A binder to this site on the large ribosomal subunit protein bL12 C-terminal domain-containing protein from Streptomycetaceae faces a surface of mixed chemistry. Across its helices and strands, nonpolar side chains lie among charged and polar ones, so covering the former risks stripping water from the latter without supplying new partners. Here a 118-residue nanobody was mutated against this surface in successive rounds. No binding was measured, and all structures and outcomes came from computational prediction.

Target sequence: MPEQFLLICDEIPQDIVLLDVGPRPLEVAKALRALVGVGLWRAKQIVTQMPPVRLAEGVGDDVTATWVGPLCDAGAVIELRTRWRYRPGQGPLPVG

Starting nanobody: QVQLVQSGGGLVQAGGSLRLSCAASVRISTFPGMGWYRQAPGKQRELVADIGLSGFTAYADSGKGRFTISRDNAKNTVYLQMNRLKPEDTAVYYCHAKAYSGRYYRAWGQGTQVTVSS

Backbone model:
Amino acid sequence: MPEQFLLICDEIPQDIVLLDVGPRPLEVAKALRALVGVGLWRAKQIVTQMPPVRLAEGVGDDVTATWVGPLCDAGAVIELRTRWRYRPGQGPLPVG
Amino acid sequence: QVQLVQSGGGLVQAGGSLRLSCAASVRISTFPGMGWYRQAPGKQRELVADIGLSGFTAYADSGKGRFTISRDNAKNTVYLQMNRLKPEDTAVYYCHAKAYSGRYYRAWGQGTQVTVSS
Repeated sequence: MPEQFLLICDEIPQDIVLLDVGPRPLEVAKALRALVGVGLWRAKQIVTQMPPVRLAEGVGDDVTATWVGPLCDAGAVIELRTRWRYRPGQGPLPVG
Repeated sequence: QVQLVQSGGGLVQAGGSLRLSCAASVRISTFPGMGWYRQAPGKQRELVADIGLSGFTAYADSGKGRFTISRDNAKNTVYLQMNRLKPEDTAVYYCHAKAYSGRYYRAWGQGTQVTVSS
């Protein structure tokens, strides 16, 4: 019953980390523009930066569910890092 | 469909050790993360340990220093080594994966009982 647990689980914040852009960096950049709303120059900067690149910090399931799929479909390798403690004033922000 | 099959667990005396295993039906190298939760009777499910693709780990304070999470991509398995067990560690332990197969979702193992007697 894996899908049932998706409805009742985790409020533990996650960092979204880009480990590898993969073979289609322009597709990853396009996905970042659509998901984050950054301009082309900023998206290009992110995909040319040396990994690991933190794309989001301390975000919930609504953000991870929205971002992970399109980024992986574009060819990126994504790691979700569990944040055990969420510090006050550090909201979910795009990398950079 | 991702399936997670757990093994290990059982009854052990306080101070003892157990190793839990979680084998996936697909390559674990495709998951953004995997780990374990536990749930004691009458309590909410809580995260115990988590491991990412890079080997990045996170541990709950309750098991930090006693529990070790590891992964073996060749065996398609994640392990939880639990040492110096206490009666407070008694719970059903659930393997989880931050799975992706066309869409992001969480997959869960069937659960395994760990009982630590004094």

Residues are numbered sequentially along each chain rather than by an antibody convention. The starting design, which was the first running best, met the target through all three CDR loops and part of its framework.

## Round 1: D50G and F56D

Carrying D50G and F56D in CDR2, the binder was predicted to attach less firmly. Its Asp50 had hydrogen bonded to target Thr82, whereas glycine made no lasting contact. Asp56 stayed against target Arg81 and added a salt bridge to Arg83, and the pose shifted. The new charge pairing apparently did not offset losing the Thr82 bond, the aromatic ring, or both.

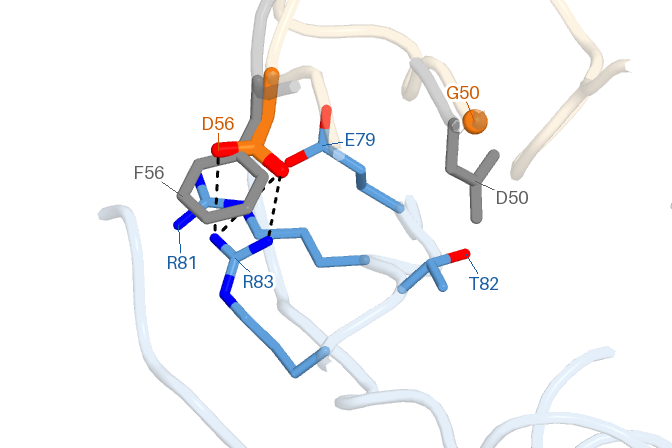
D50G and F56D near target Arg81, Thr82 and Arg83, with old side chains gray, new ones orange and target residues blue. Here and below, any dashes link polar atoms that lie close in one sampled model; the text goes by what most predictions agree on, which may be fewer bonds.

## Round 2: Y59T and Y100N

The variant with Y59T and Y100N was predicted to bind about as well as the running best, and was not kept. Binder position 59 only grazed target Trp84 with either residue. In CDR3, Tyr100 had touched target Gly69 and Cys72 and hydrogen bonded to Asp73 and the Gly69 backbone. Asparagine lost all of this in a shifted pose, so the contacts did not explain the unchanged outcome.

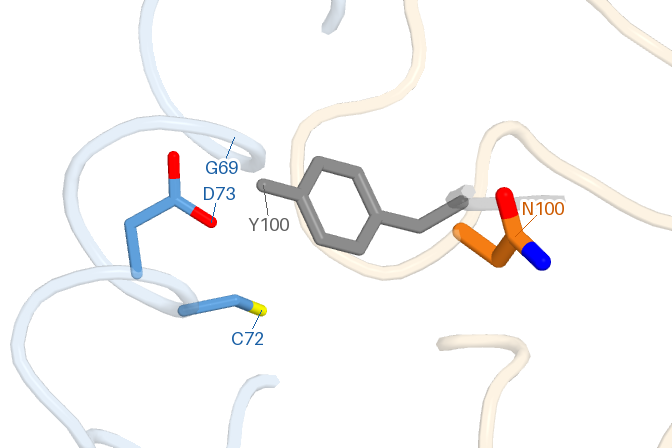
Y100N beside target Gly69, Cys72 and Asp73.

## Round 3: S54V

S54V was likely to be highly detrimental to binding. Valine preserved this CDR2 position's contact with target Leu19 and its backbone hydrogen bond to Glu79, but lost the serine hydroxyl's bond to that same glutamate. Placing a branched hydrocarbon beside a carboxylate deprived of its donor probably explained the cost.

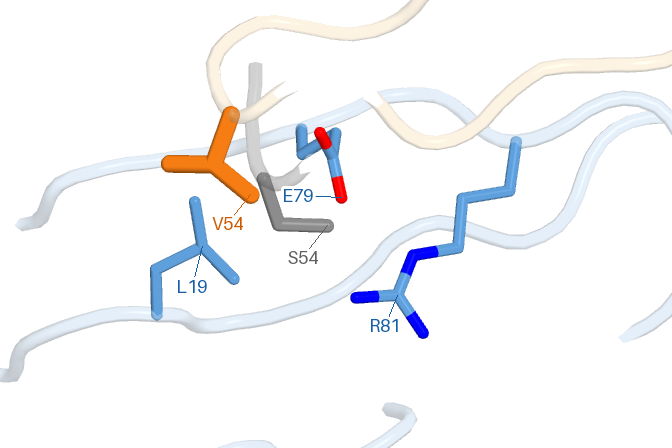
S54V among target Leu19, Glu79 and Arg81.

## Round 4: F56Y

With F56Y, the binder was expected to hold the target more firmly, and this became the running best. Both rings lay against target Arg81, and the added hydroxyl found no steady partner. The pose shifted, however, and binder Asp50 gained a hydrogen bond to the target's Thr82 backbone, so the benefit may have been indirect.

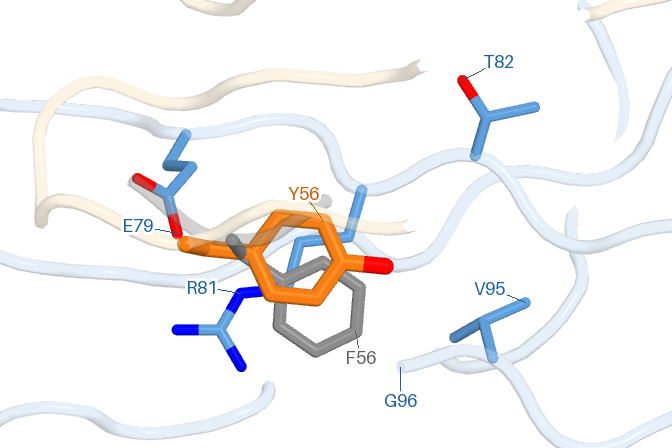
F56Y with target Glu79, Arg81 and Thr82.

## Round 5: P32L and A58S

The variant with P32L and A58S was predicted to bind better and became the running best. In CDR1, Leu32 retained proline's contact and backbone pairing with target Leu80, while exchanging Glu79 for Val68 and Ile78, nonpolar neighbours well suited to leucine. In CDR2, Ser58 added a hydrogen bond to target Trp84, which alanine had merely touched. As the pose shifted, binder Tyr104 gained hydrogen bonds to target Gln14 and Asp61. Neither mutation could be credited separately.

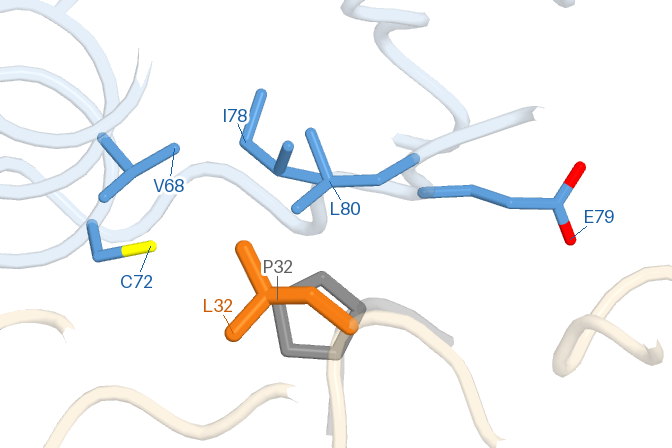
P32L with target Val68, Ile78, Glu79 and Leu80.

## Round 6: L32V and S58R

Together, L32V and S58R were likely to be very damaging to binding. Val32 reached the same target residues as leucine, though perhaps less snugly. Arg58 still lay against target Trp84 but lost serine's hydrogen bond, and binder Tyr104 lost its hold on target Gln14 and Thr64. Either the shorter side chain or the bulky cation could have been responsible.

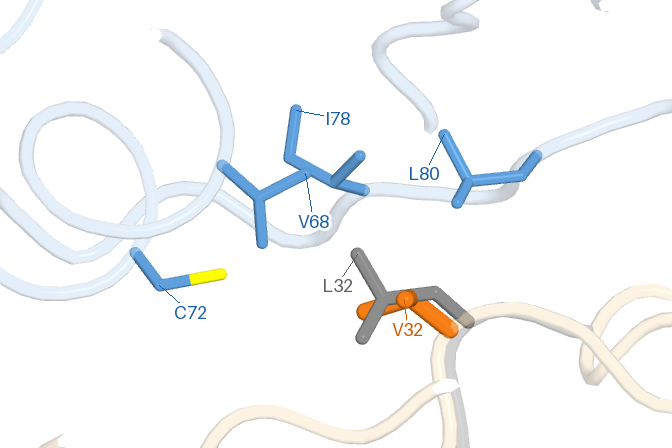
L32V facing target Val68, Ile78 and Leu80.

## Round 7: F31L and Y104F

Carrying F31L and Y104F, the binder was predicted to attach with similar firmness, and the running best stood. Binder position 31 made no steady contact either way. In CDR3, Phe104 gave up tyrosine's hydrogen bonds to target Gln14 and Asp61 but remained against Asp61, Thr64, Ala65 and Leu80. This suggested that the ring mattered more than the hydroxyl.

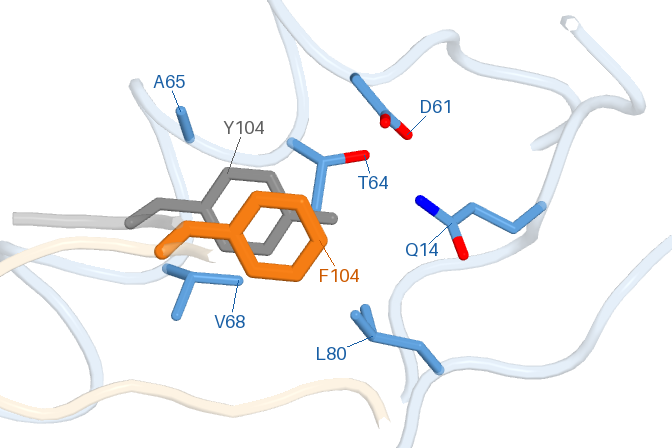
Y104F with target Gln14, Asp61, Thr64, Ala65 and Leu80.

## Round 8: Y104N

The Y104N variant was predicted to bind far worse. Asparagine hydrogen bonded to the target's Thr64 backbone and touched Ala65 and Val68, but lost tyrosine's contacts with Gln14, Asp61 and Leu80. A small amide probably could not cover the surface between helix and strand as an aromatic ring had.

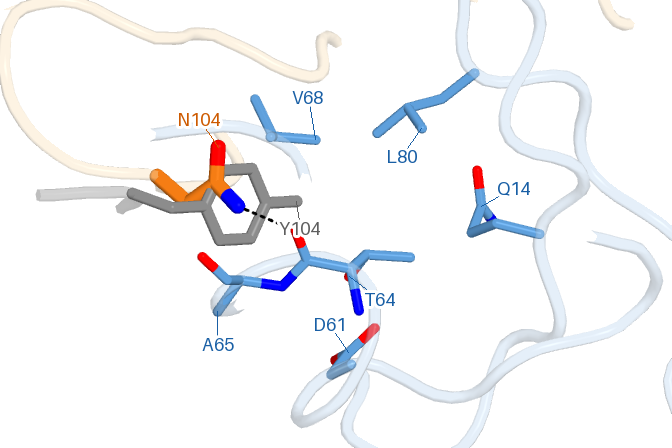
Y104N with target Gln14, Asp61, Thr64, Ala65, Val68 and Leu80.

## Round 9: R106K

R106K was likely neutral for binding and was not adopted. Lysine reproduced the salt bridge between this CDR3 position and target Asp61, suggesting that either positive side chain could serve.

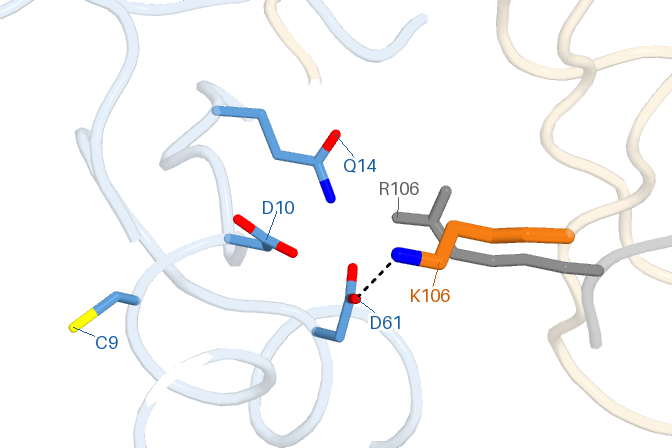
R106K near target Asp10, Gln14 and Asp61.

## Round 10: F31L

With F31L alone, the binder was expected to attach about as firmly as the running best, which was retained. Neither side chain at this CDR1 position engaged the target steadily, consistent with the lack of effect.

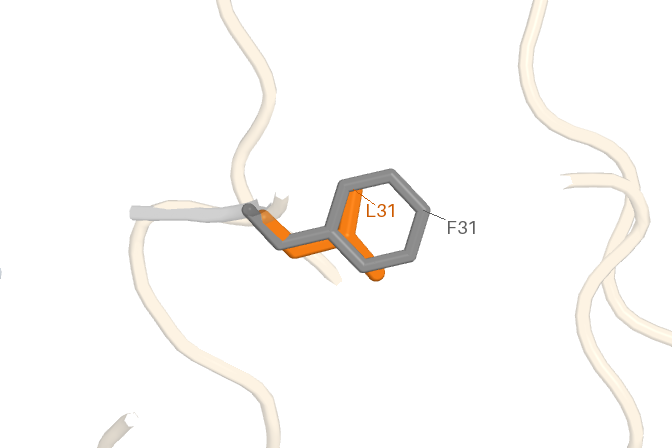
F31L, with no target residue near enough to be drawn.

## Round 11: Y100V

The Y100V variant was predicted to bind worse. Binder Tyr100 had lain along target Val68, Gly69, Cys72 and Asp73, hydrogen bonding to the last, while valine reached only Val68. Lost helix coverage was an incomplete explanation, because asparagine had shed every contact in round 2 without evident cost, albeit in an earlier design and alongside another mutation.

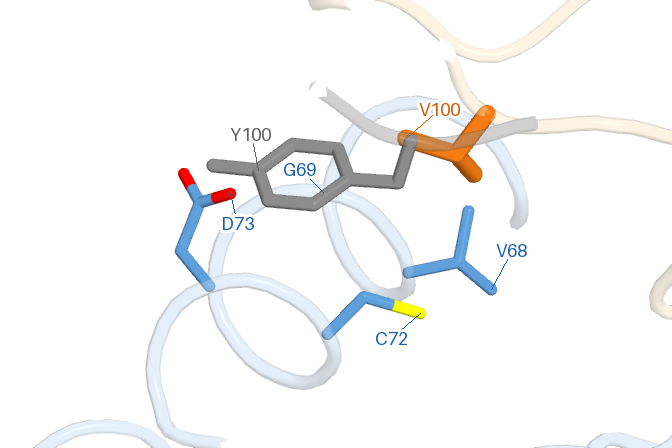
Y100V beside target Val68, Gly69, Cys72 and Asp73.

## Round 12: Y104R

Y104R was likely to be severely detrimental to binding. Although arginine might in principle have paired with target Asp61, it kept none of tyrosine's contacts and formed no stable replacements. A flexible, strongly hydrated cation seemed ill suited to the partly nonpolar patch around target Ala65 and Leu80.

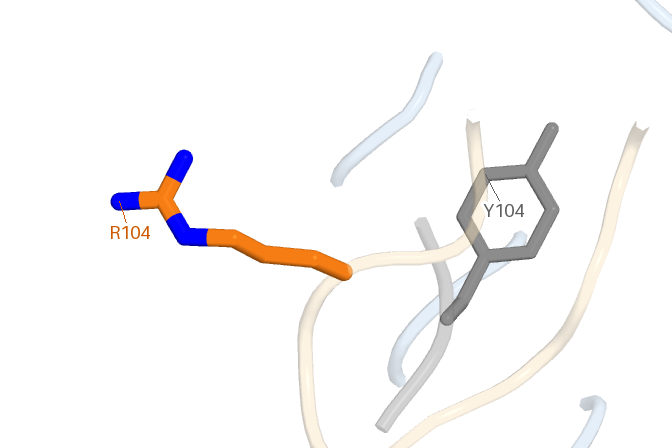
Y104R, with the old binder laid onto the new pose and no target residue close enough to show.

## Round 13: Y100D and Y104G

Carrying Y100D and Y104G, the binder was predicted to attach much less firmly. The pose shifted, Asp100 only brushed target Val68, and Gly104 made no lasting contact. Both CDR3 rings had thus left the target helix, and Asp100 may also have been repelled by target Asp73. The two effects could not be separated.

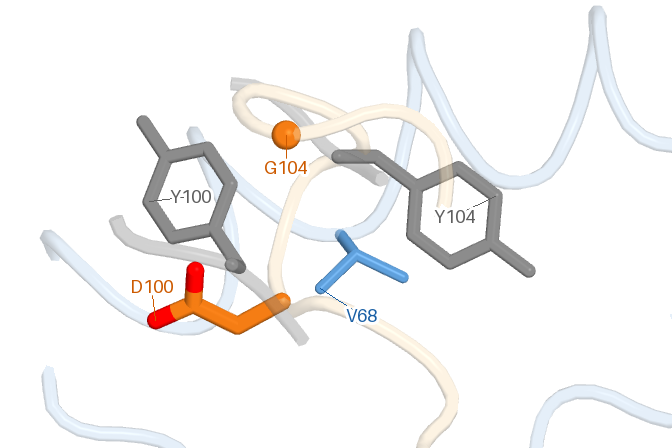
Y100D and Y104G with target Val68, the old binder laid onto the new pose.

## Round 14: F31L and G33N

The variant with F31L and G33N was predicted to bind better and became the running best. Binder position 31 remained disengaged, but Asn33 hydrogen bonded to the target's Leu80 backbone, where glycine had made no steady contact. Binder Leu53 also gained contact with target Val77. Since F31L alone had appeared neutral, the gain probably came from the asparagine satisfying a backbone group on the target strand.

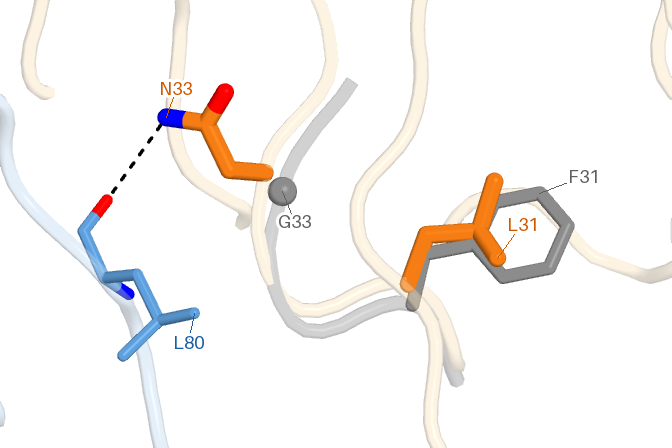
F31L and G33N with target Leu80.

## Round 15: L32N and K98M

L32N with K98M was likely to harm binding greatly. Binder Asn32 kept its pairing with target Leu80 and bonded to the Ile78 backbone, but gave up leucine's nonpolar contacts with Val68 and Ile78. In CDR3, Met98 still touched target Leu80 but lost lysine's hydrogen bond to Gln14, and binder Tyr104 lost both its hydrogen bonds. Either mutation could have left its side chain mismatched in polarity, and new contacts near the target's N-terminus did not compensate.

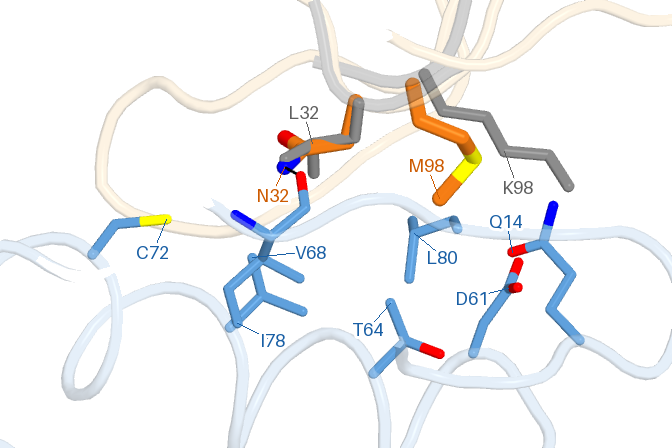
L32N and K98M with target Gln14, Val68, Ile78 and Leu80.

## Round 16: Y59V

With Y59V, the binder was expected to attach with much the same firmness, and the mutation was not kept. Valine, like tyrosine and threonine before it, only skimmed target Trp84, suggesting that this CDR2 side chain contributed little.

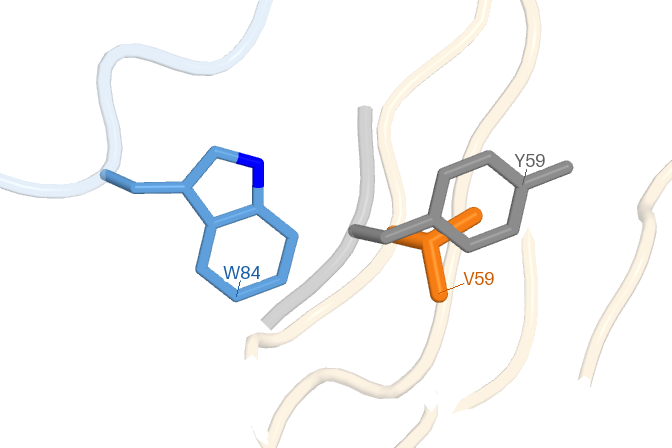
Y59V near target Trp84.

## Round 17: L53F and S58G

The variant with L53F and S58G was predicted to bind about equally well, leaving the running best in place. Binder Phe53 kept the backbone hydrogen bond to target Glu79 but lost leucine's contacts with Leu19 and Val77, while Gly58 largely released target Trp84. New hydrogen bonds from binder Asp50, Ser54 and Tyr56 to target Arg81 and Thr82 may have balanced these losses.

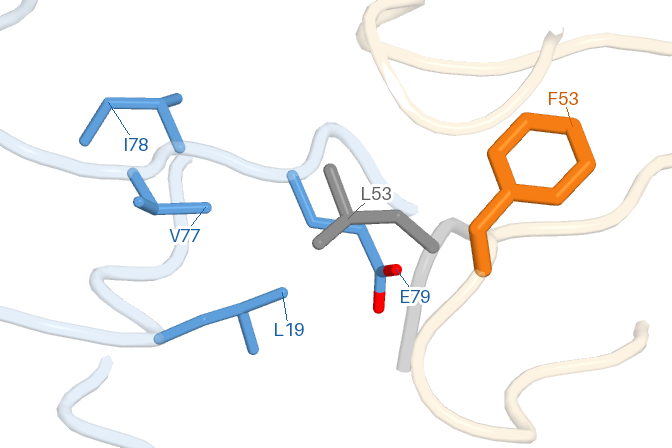
L53F with target Leu19, Val77, Ile78 and Glu79.

## Round 18: T30S

T30S was likely neutral for binding and was not carried forward. Neither threonine nor serine at this CDR1 position made steady contact with the target, so the lost methyl group had little to disturb.

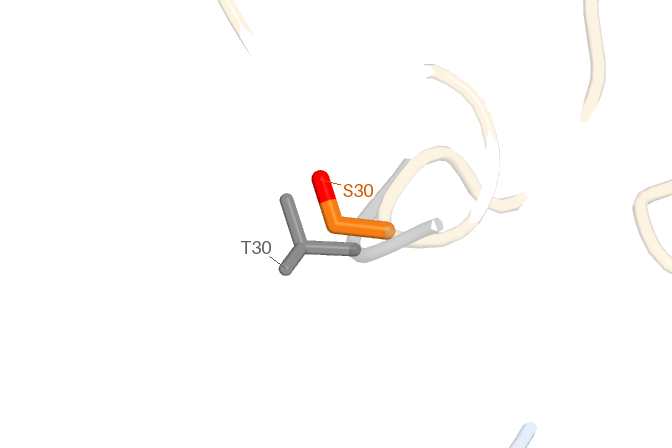
T30S, with no target residue within drawing range.

## What the predictions favored

The best design overall came from round 14 and carried F31L, P32L, G33N, F56Y and A58S. It was predicted to bind far better than the starting nanobody, with a confidently modelled interface.

Final sequence: QVQLVQSGGGLVQAGGSLRLSCAASVRISTLLNMGWYRQAPGKQRELVADIGLSGYTSYADSGKGRFTISRDNAKNTVYLQMNRLKPEDTAVYYCHAKAYSGRYYRAWGQGTQVTVSS

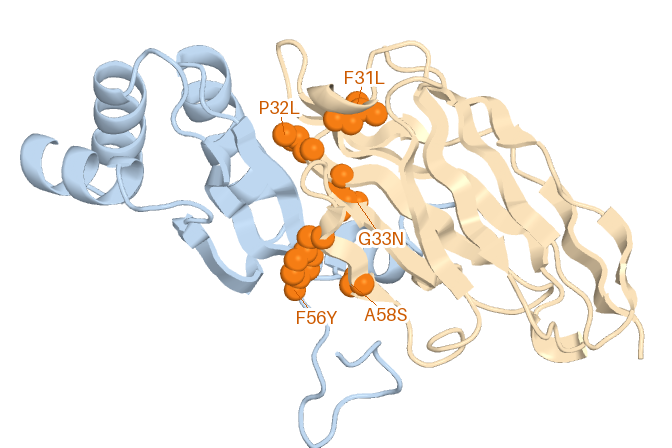
The final complex, with the target pale blue, the binder pale orange and side chains that differ from the start as orange spheres.

Along the target strand from Ile78 to Thr82, the predictions favored hydrogen bonding beside nonpolar cover. Binder Leu32 paired with the Leu80 backbone and covered Val68 and Ile78, Asn33 added a further bond to Leu80, and Asp50 bonded to Thr82. Binder position 54 favored a small donor for target Glu79, and position 56 a tyrosine against Arg81. Binder Leu47, Ser58 and Ala60 met target Trp84, although the serine appeared replaceable.

On the helical side, the clearest preference was for an aromatic ring at binder position 104, over target Thr64, Ala65 and Leu80. Either arginine or lysine at 106 paired with target Asp61, and Lys98 supplied a donor for Gln14. Tyrosine was the safer choice at binder position 100, on mixed evidence, while positions 30, 31 and 59 tolerated the substitutions tried.

The predictions disfavored valine at binder positions 54 and 100 and, most consistently, removal of the ring at 104. Shrinking Leu32 or making it polar, placing arginine at 58, and replacing Asp50 or Lys98 also warranted caution, although each was tested only alongside a second mutation.